Reshaping a nanobody against an IS5 family transposase

The surface this nanobody covers is a stretch of beta strands and neighbouring loops on a bacterial IS5 family transposase. It is rich in hydrophobic side chains, with polar and charged groups scattered among them. All the structures and binding effects described here come from computer prediction, not from experiments at the bench.

Target sequence: SVSKRAKSVNVSFKTFTRGEIAHLVIDSTGLKVFGEGEWKVKKHGKERRRIWRKLHLAVDSKTHEIIRADLSLNNVTDSEAFPGLIRQTHRKIRAASADGAYDTRLCHDELRRKKISALIPPRKGAGYWPGEYADRNRAVANQRMTG

Starting nanobody: QVQLVESGGGLVQPGGSLRLSCAASGSDFIYIMSGWYRQAPGKQRELVAHIENNGSTNYADSVKGRFTISRDNAKNTVYLQMNSLKPEDTAVYYCNELHVSPRLRPGIRPEIYESWGQGTQVTVSS

Predicted complex (target, then binder):
């Protein structure tokens, strides 16, 4: 089985597909989990006492398969979790997309290092970055022209 | 669709040890985290320990240094090793797991599934 062959490398995830991923979508969502303290259940549907976490997701846009899911404390930013999602996928990725929260040097550096095409819209009011960010800066210029 | 079965509870003398197990069975859902909770008579259910899919652990102050949570990913089983047991540890112990479906359709939010075991009694009495 896949789990036996991948035990030393990726024991926490099974994937249905193999090989190159044409387009990976990166996103995150808030998740309430039980934290320290009392468990409280209210008669009128109020939730039990919970602590927020983030669930960081990498999804193959063609197959809709979740390729990687990482849990973090709520104070971990989207961009801080991004390199781990890319690295732990262990498959070639042609392109990756994400929303503007991922428009950071950290995310672009990881994608460039891995030779992955970045499809991340610049944030509103984004400035140009000196250095190896020509594709990203072209997107900033295009965004300014179209408004 | 994920079912959890606890085992390992029982009667033990103060200072003794027990190891609780929580075996998960069911579907191809993606494991996110596990926790052990306990509820003594007349008290609210409280967190004892949890372990995340990245291996990170957290413990209630009342059990730090005495209890250890761990997971055998090959067996889909979470353990709670309980050492130096005290009468105040007497409770029904429940395991809990969070999972996410393996596919995320366009326009659909990820579905998070929460599963609970039926509980196993731990009694610490001289």
């Amino acid at each position: 089985s896949v789990s036996k062959r991948a035990k030393s490398v990726n024991v926490s995830f099974k994937t249905f597909t193999r090989g190159e991923i044409a387009h990976l979508v990166i996103d995150s969502t808030g998740l309430k989990v039980f934290g320290e303290g009392e468990w409280k259940v209210k008669k009128h549907g109020k939730e039990r006492r919970r602590i927020w976490r983030k669930l960081h997701l990498a999804v193959d846009s063609k197959t809709h398969e979740i390729i990687r899911a990482d849990l973090s404390l709520n104070n971990v930013t989207d961009s801080e979790a991004f390199p781990g999602l890319i690295r732990q996928t262990h498959r070639k990725i042609r392109a990756a997309s994400a929303d503007g929260a991922y428009d950071t040097r950290l995310c672009h550096d990881e994608l460039r290092r891995k030779k992955i095409s970045a499809l991340i819209p610049p944030r509103k009011g984004a400035g140009y970055w000196p250095g190896e960010y020509a594709d990203r800066n072209r997107a900033v210029a295009n965004q300014r022209m179209t408004g | 669709q994920v079912q959890l079965v606890e085992s390992g509870g029982g009667l033990v003398q103060p200072g003794g040890s027990l190891r609780l197990s929580c075996a998960a069975s069911g579907s191809d859902f993606i494991y996110i985290m596990s926790g052990w909770y306990r509820q003594a008579p007349g008290k609210q259910r409280e967190l004892v320990a949890h372990i995340e899919n990245n291996g990170s652990t957290n413990y209630a102050d009342s059990v730090k240094g005495r209890f250890t949570i761990s997971r055998d990913n090959a067996k889909n089983t979470v353990y709670l090793q309980m050492n130096s047991l005290k009468p105040e540890d007497t409770a029904v112990y429940y395991c809990n797991e969070l999972h996410v479906s393996p596919r995320l359709r366009p326009g659909i939010r990820p579905e998070i599934y929460e599963s609970w075991g039926q509980g196993t009694q731990v009694t610490v009495s001289s």

Residues are numbered sequentially along each chain, with no antibody numbering scheme. At the start, the binder's CDR3 loop runs along target H64 and I66, CDR1 and CDR2 meet target L71, and the framework rests against target F34 and W39. In each round, a script makes one or more replacements in the current lead, the best design so far, and the variant is compared with that lead.

Round 1. Q: Is the P102L variant predicted to bind less well than the current lead? A: Yes, far less well. Binder P102, in CDR3, makes a backbone-to-backbone hydrogen bond with target I66. With leucine there, the model cannot place the nanobody reliably. Leucine has the backbone atoms for that bond, so the trouble may be its longer side chain, in a spot where the two chains come close.

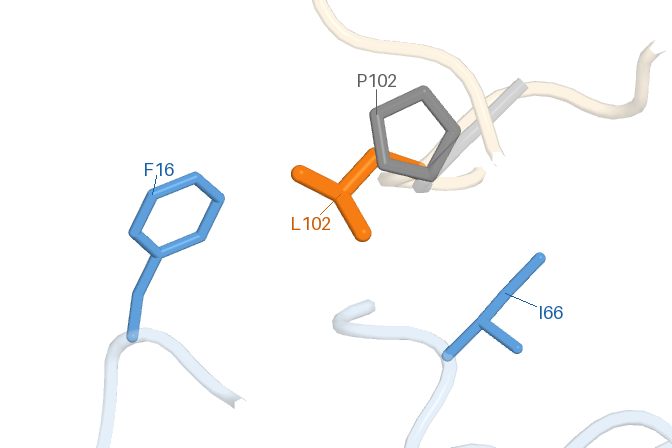
P102L near target F16 and I66, with the old side chain in gray, the new one in orange and target residues in blue. These views use one predicted model apiece and draw its polar contacts as dashes; the text counts only contacts that most of the models share.

Round 2. Q: How would you characterise the predicted outcome of L104Q? A: Essentially unchanged binding, so the lead stays. Like leucine, glutamine at this CDR3 position lies against target V59 and I66 and forms a backbone hydrogen bond with target H64. Its methylene groups can plausibly stand in for leucine's greasy surface. Framework R45 loses touch with target W39 at no evident cost.

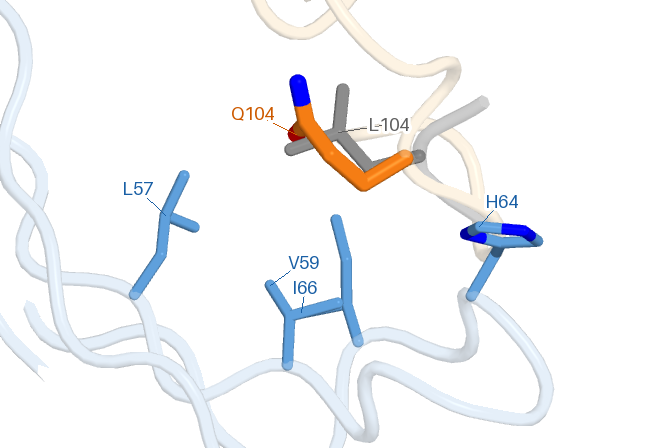
L104Q among target L57, V59, H64 and I66.

Round 3. Q: Any predicted binding benefit from I30W+P102Y+R103V? A: None, and the combination is a severe liability. In the lead, I30 of CDR1 leans on target I66, P102 bonds to that residue's backbone, and R103 of CDR3 engages target F16, T63 and H64. The variant has no dependable bound structure. Tyrosine at 102 echoes the bulk of round 1, but the blame cannot be divided among three simultaneous changes.

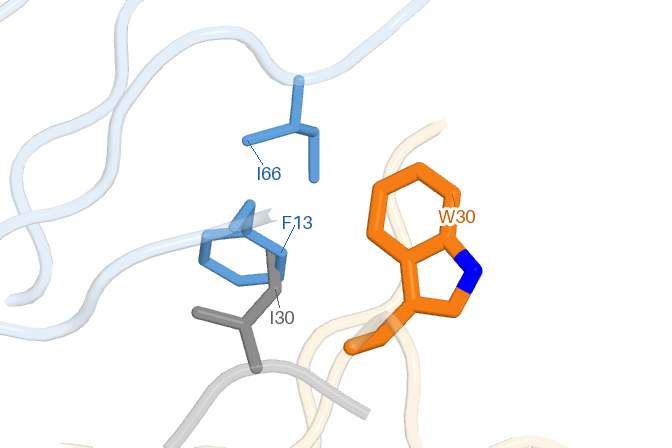
I30W beside target F13 and I66.

Round 4. Q: Does the model expect I30F to bind less well than the current lead? A: Yes, less well. Isoleucine sits against target I66, whereas phenylalanine gives up that contact and only grazes target F13. The nanobody shifts, and its R45 leaves target W39. Both side chains are hydrophobic, so shape is the likely issue: a flat ring seems a poor substitute for a compact, branched group.

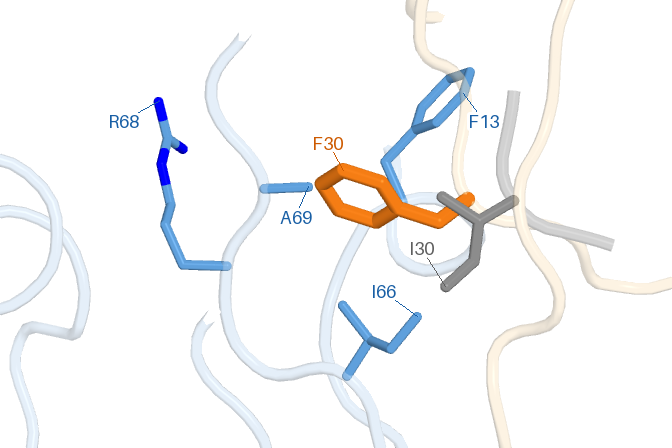
I30F with target F13, I66, R68 and A69.

Round 5. Q: What is the computed outcome of Y59R? A: Binding is about the same, and the lead is kept. Binder Y59, in CDR2, only brushes target E36. Arginine could in principle pair with that glutamate, but it forms no lasting contact, and the nanobody settles a little differently. An opposite charge nearby does not guarantee a salt bridge.

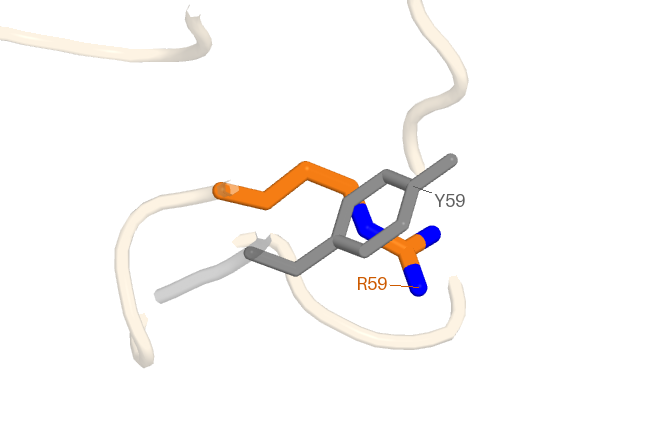
Y59R, with no target residue close enough to be drawn.

Round 6. Q: Does R103L bring any predicted benefit? A: No, it does great harm. Binder R103 lies against target F16 and H64 and hydrogen bonds to the backbone of target T63. Leucine keeps some hydrophobic surface but has neither arginine's reach nor its polar tip, and no credible complex emerges. Greasiness alone appears to be insufficient here.

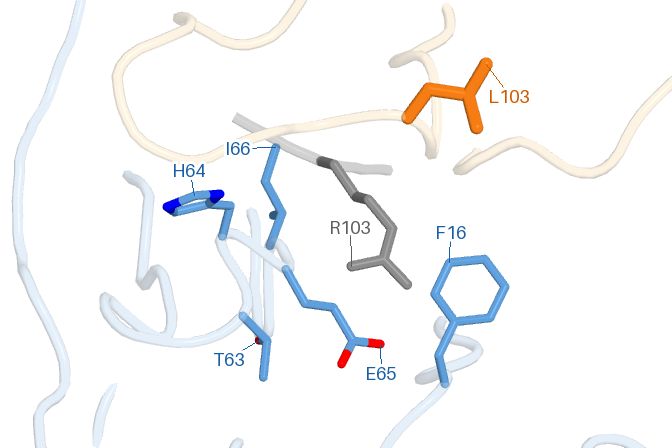
R103L laid onto the earlier design's pose, near target F16, T63, H64, E65 and I66.

Round 7. Q: Is R103S expected to bind less well than the current lead? A: Yes, by a wide margin. Again the model finds no convincing placement. Serine can hydrogen bond, but is probably too short to replace arginine's contacts with target F16, T63 and H64. Since a hydrophobic and a small polar substitute both fail, the position seems to need arginine's combination of length and polarity, and perhaps its charge.

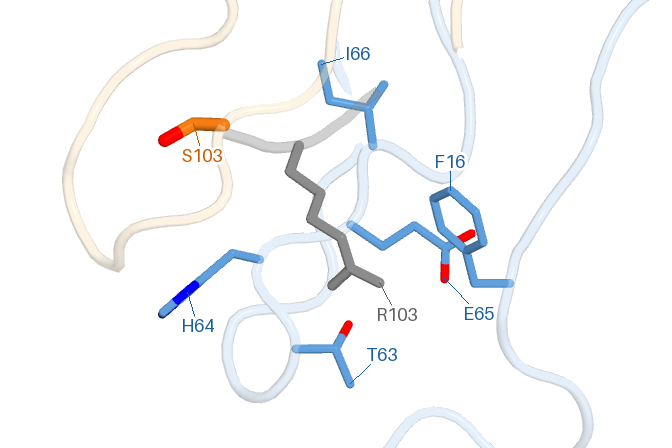
R103S laid onto the earlier design's pose, near target F16, T63, H64, E65 and I66.

Round 8. Q: How would you characterise the modelled outcome of P102G+L104V+I108L? A: Improved binding, and all three CDR3 replacements carry forward. G102 preserves the backbone bond to target I66. V104 keeps leucine's contacts with target V59 and I66 and the bond to target H64, and now also nestles against that histidine. L108 reaches target V25, where isoleucine had no steady partner, while binder P106 loses target H64. The added hydrophobic contact may help, though no single change can claim the gain. Glycine's fit agrees with the idea that 102 has little room.

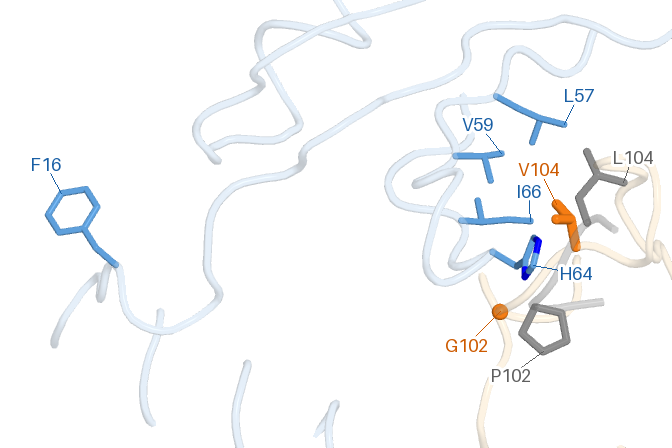
L104V and P102G with target F16, L57, V59, H64 and I66.

Round 9. Q: Any binding benefit from S101P? A: Yes, a predicted benefit, and this becomes the current lead. Serine and proline at this CDR3 position both just skim target I66, so direct contact does not explain it. The nanobody repositions, and its P106 now rests on target V25, S61 and H64. Meanwhile, binder Y37, V100 and V104 lose packing against target F34, I66 and H64, respectively. Proline restricts the backbone and may hold the loop in a favorable shape.

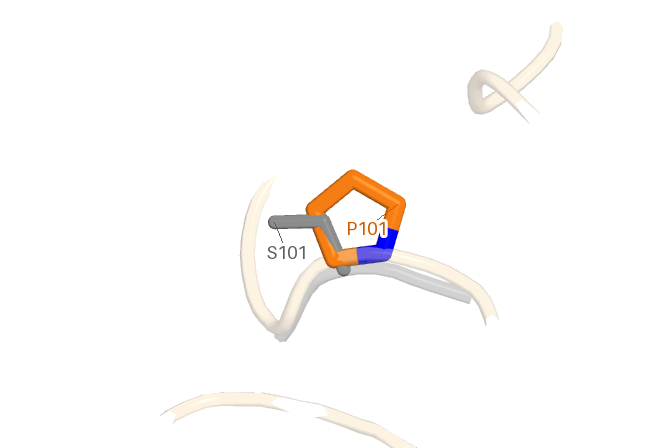
S101P, with no target residue near enough to be drawn.

Round 10. Q: Is N54A+P110L+I112L predicted to bind less well than the current lead? A: Yes, much less well. In CDR2, N54 hydrogen bonds to the backbone of target L71, while alanine lacks that bond and only grazes target V9. In CDR3, the leucines at 110 and 112 retain the contacts with target L57 and L31. The binder moves, however, and its L98 and P106 part from target V33 and V25. The missing bond and the loss of proline's rigidity are both plausible causes.

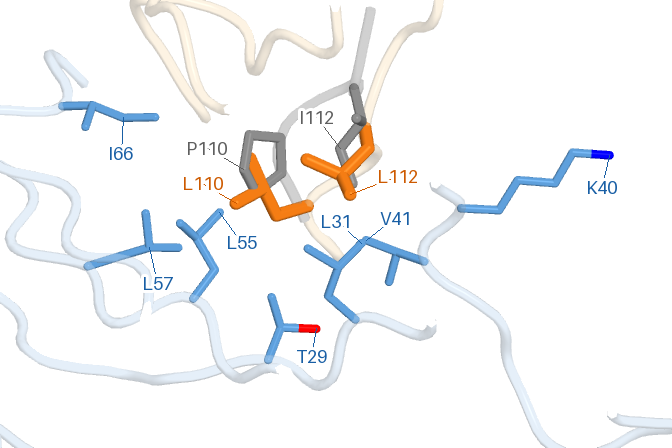
P110L and I112L with target residues including T29, L31, L55 and L57.

Round 11. Q: What outcome is computed for N53L? A: Improved binding, so L53 joins the lead. This CDR2 asparagine hydrogen bonds to the backbone of target A69 and L71, and leucine instead lies against target A69 and D70. As the nanobody adjusts, its L47 meets target W39, its H50 meets target F34, and its R109 hydrogen bonds to target T29. Binder L47 and E114 let go of target E36 and F34. The new packing and seating apparently outweigh the lost bonds, perhaps because polar groups pay a price for shedding water.

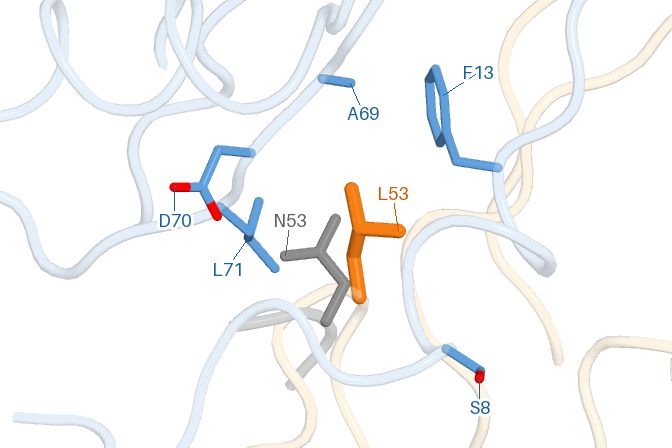
N53L with target S8, F13, A69, D70 and L71.

Round 12. Q: Any predicted gain from I112V? A: No benefit and no harm, so I112 stays. Valine is one carbon shorter than isoleucine and still touches target L31. Either branched hydrophobic side chain seems adequate for this CDR3 contact.

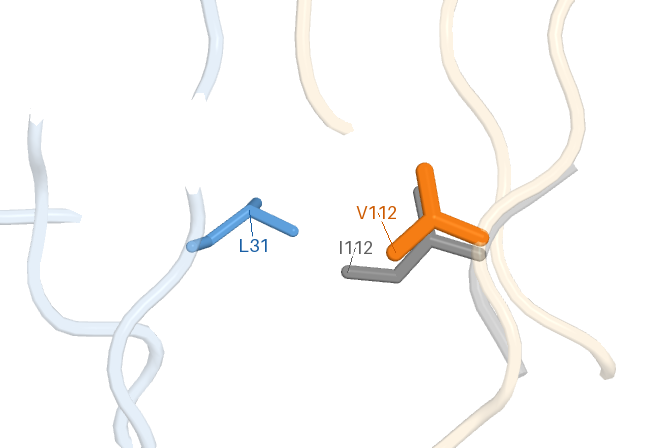
I112V next to target L31.

Round 13. Q: Does the model have P101I+G102I+V104L binding less well than the current lead? A: Yes, far less well. In the lead, P101 skims target I66, while G102 and V104 make the backbone bonds to target I66 and H64. The variant yields no trustworthy complex. Leucine at 104 is accommodated in the starting design, so suspicion falls on losing the proline and crowding 102. The latter fits rounds 1 and 3, but is not isolated here.

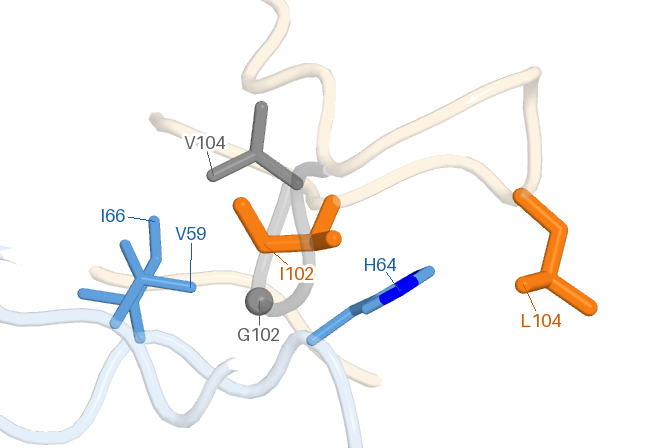
G102I and V104L laid onto the earlier design's pose, near target V59, H64 and I66.

Round 14. Q: How would you characterise the predicted outcome of N54T+P106K+I112L? A: Impaired binding. T54 touches target L71 but lacks asparagine's hydrogen bond to it. K106 finds no stable partner where proline fits against target V25, S61 and H64, and L112 keeps the contact with target L31. In the altered placement, binder L108 gains target D27, but binder H50 and R109 lose their packing against target F34 and T29. The changes at 54 and 106 are the likelier culprits, since each removes an interaction.

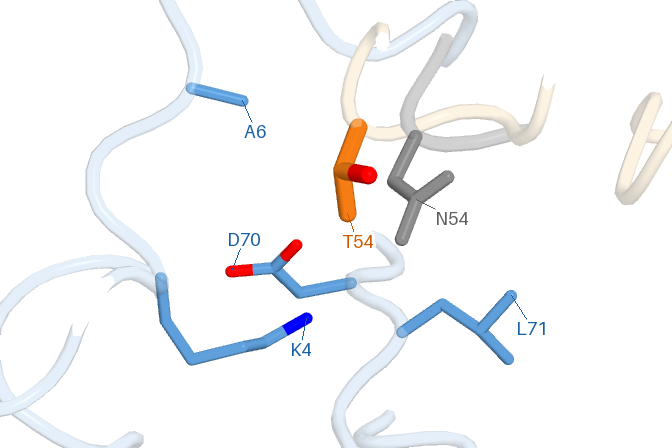
N54T with target K4, A6, D70 and L71.

Round 15. Q: Any modelled binding benefit from V100I+V104L+P106R? A: None, the set is a liability. In CDR3, I100 presses on target L55 and I66, which valine only brushes, and L104 keeps valine's contacts. R106, however, loses proline's hold on target V25, S61 and H64. The binder shifts, and its H50 and R109 again lose their packing. The parallel with round 14 suggests that a long, charged side chain suits 106 poorly, although neither round tests this alone.

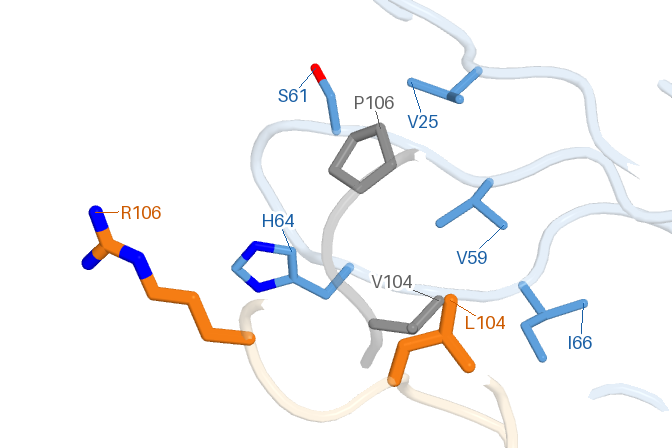
V104L and P106R with target V25, V59, S61, H64 and I66.

The best design overall is the lead from round 11, carrying N53L+S101P+P102G+L104V+I108L. It is predicted to bind far better than the starting nanobody, and its modelled interface is confident.

Final nanobody: QVQLVESGGGLVQPGGSLRLSCAASGSDFIYIMSGWYRQAPGKQRELVAHIELNGSTNYADSVKGRFTISRDNAKNTVYLQMNSLKPEDTAVYYCNELHVPGRVRPGLRPEIYESWGQGTQVTVSS

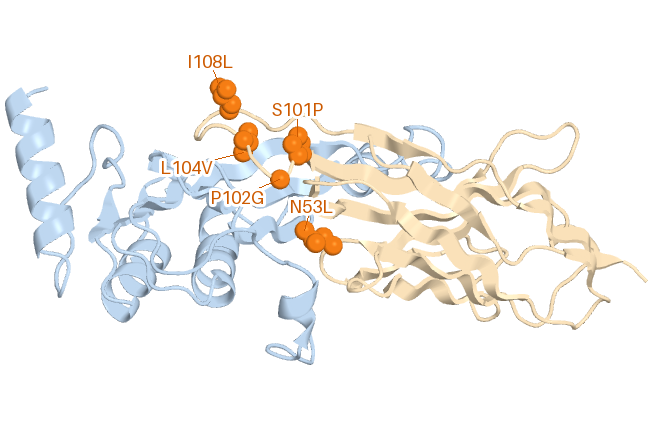
The whole final complex, with the target in pale blue, the binder in pale orange and side chains that differ from the start as orange spheres.

Against this target, the predictions favor a CDR3 that bonds backbone to backbone with target I66 and H64, through binder positions 102 and 104. They favor proline at 101, glycine or proline at 102, and arginine at 103, which ends up against target H64 and E65. Position 104 is more forgiving, accepting leucine, glutamine or, in combination, valine over target V59 and I66. Isoleucine or valine serves at 112, facing target L31.

Outside CDR3, they favor isoleucine at 30 against target F13 and I66, and leucine at 53 against target A69 and D70. Binder I32, M33, L47 and H50 cover more of the hydrophobic surface, and binder E52 pairs with target R53, though these positions go untested. The evidence for keeping binder N54, P106 and P110 comes only from combined replacements. The changes to avoid are bulk at 102, an aromatic ring at 30, a shorter uncharged residue at 103 and, more tentatively, lysine or arginine at 106.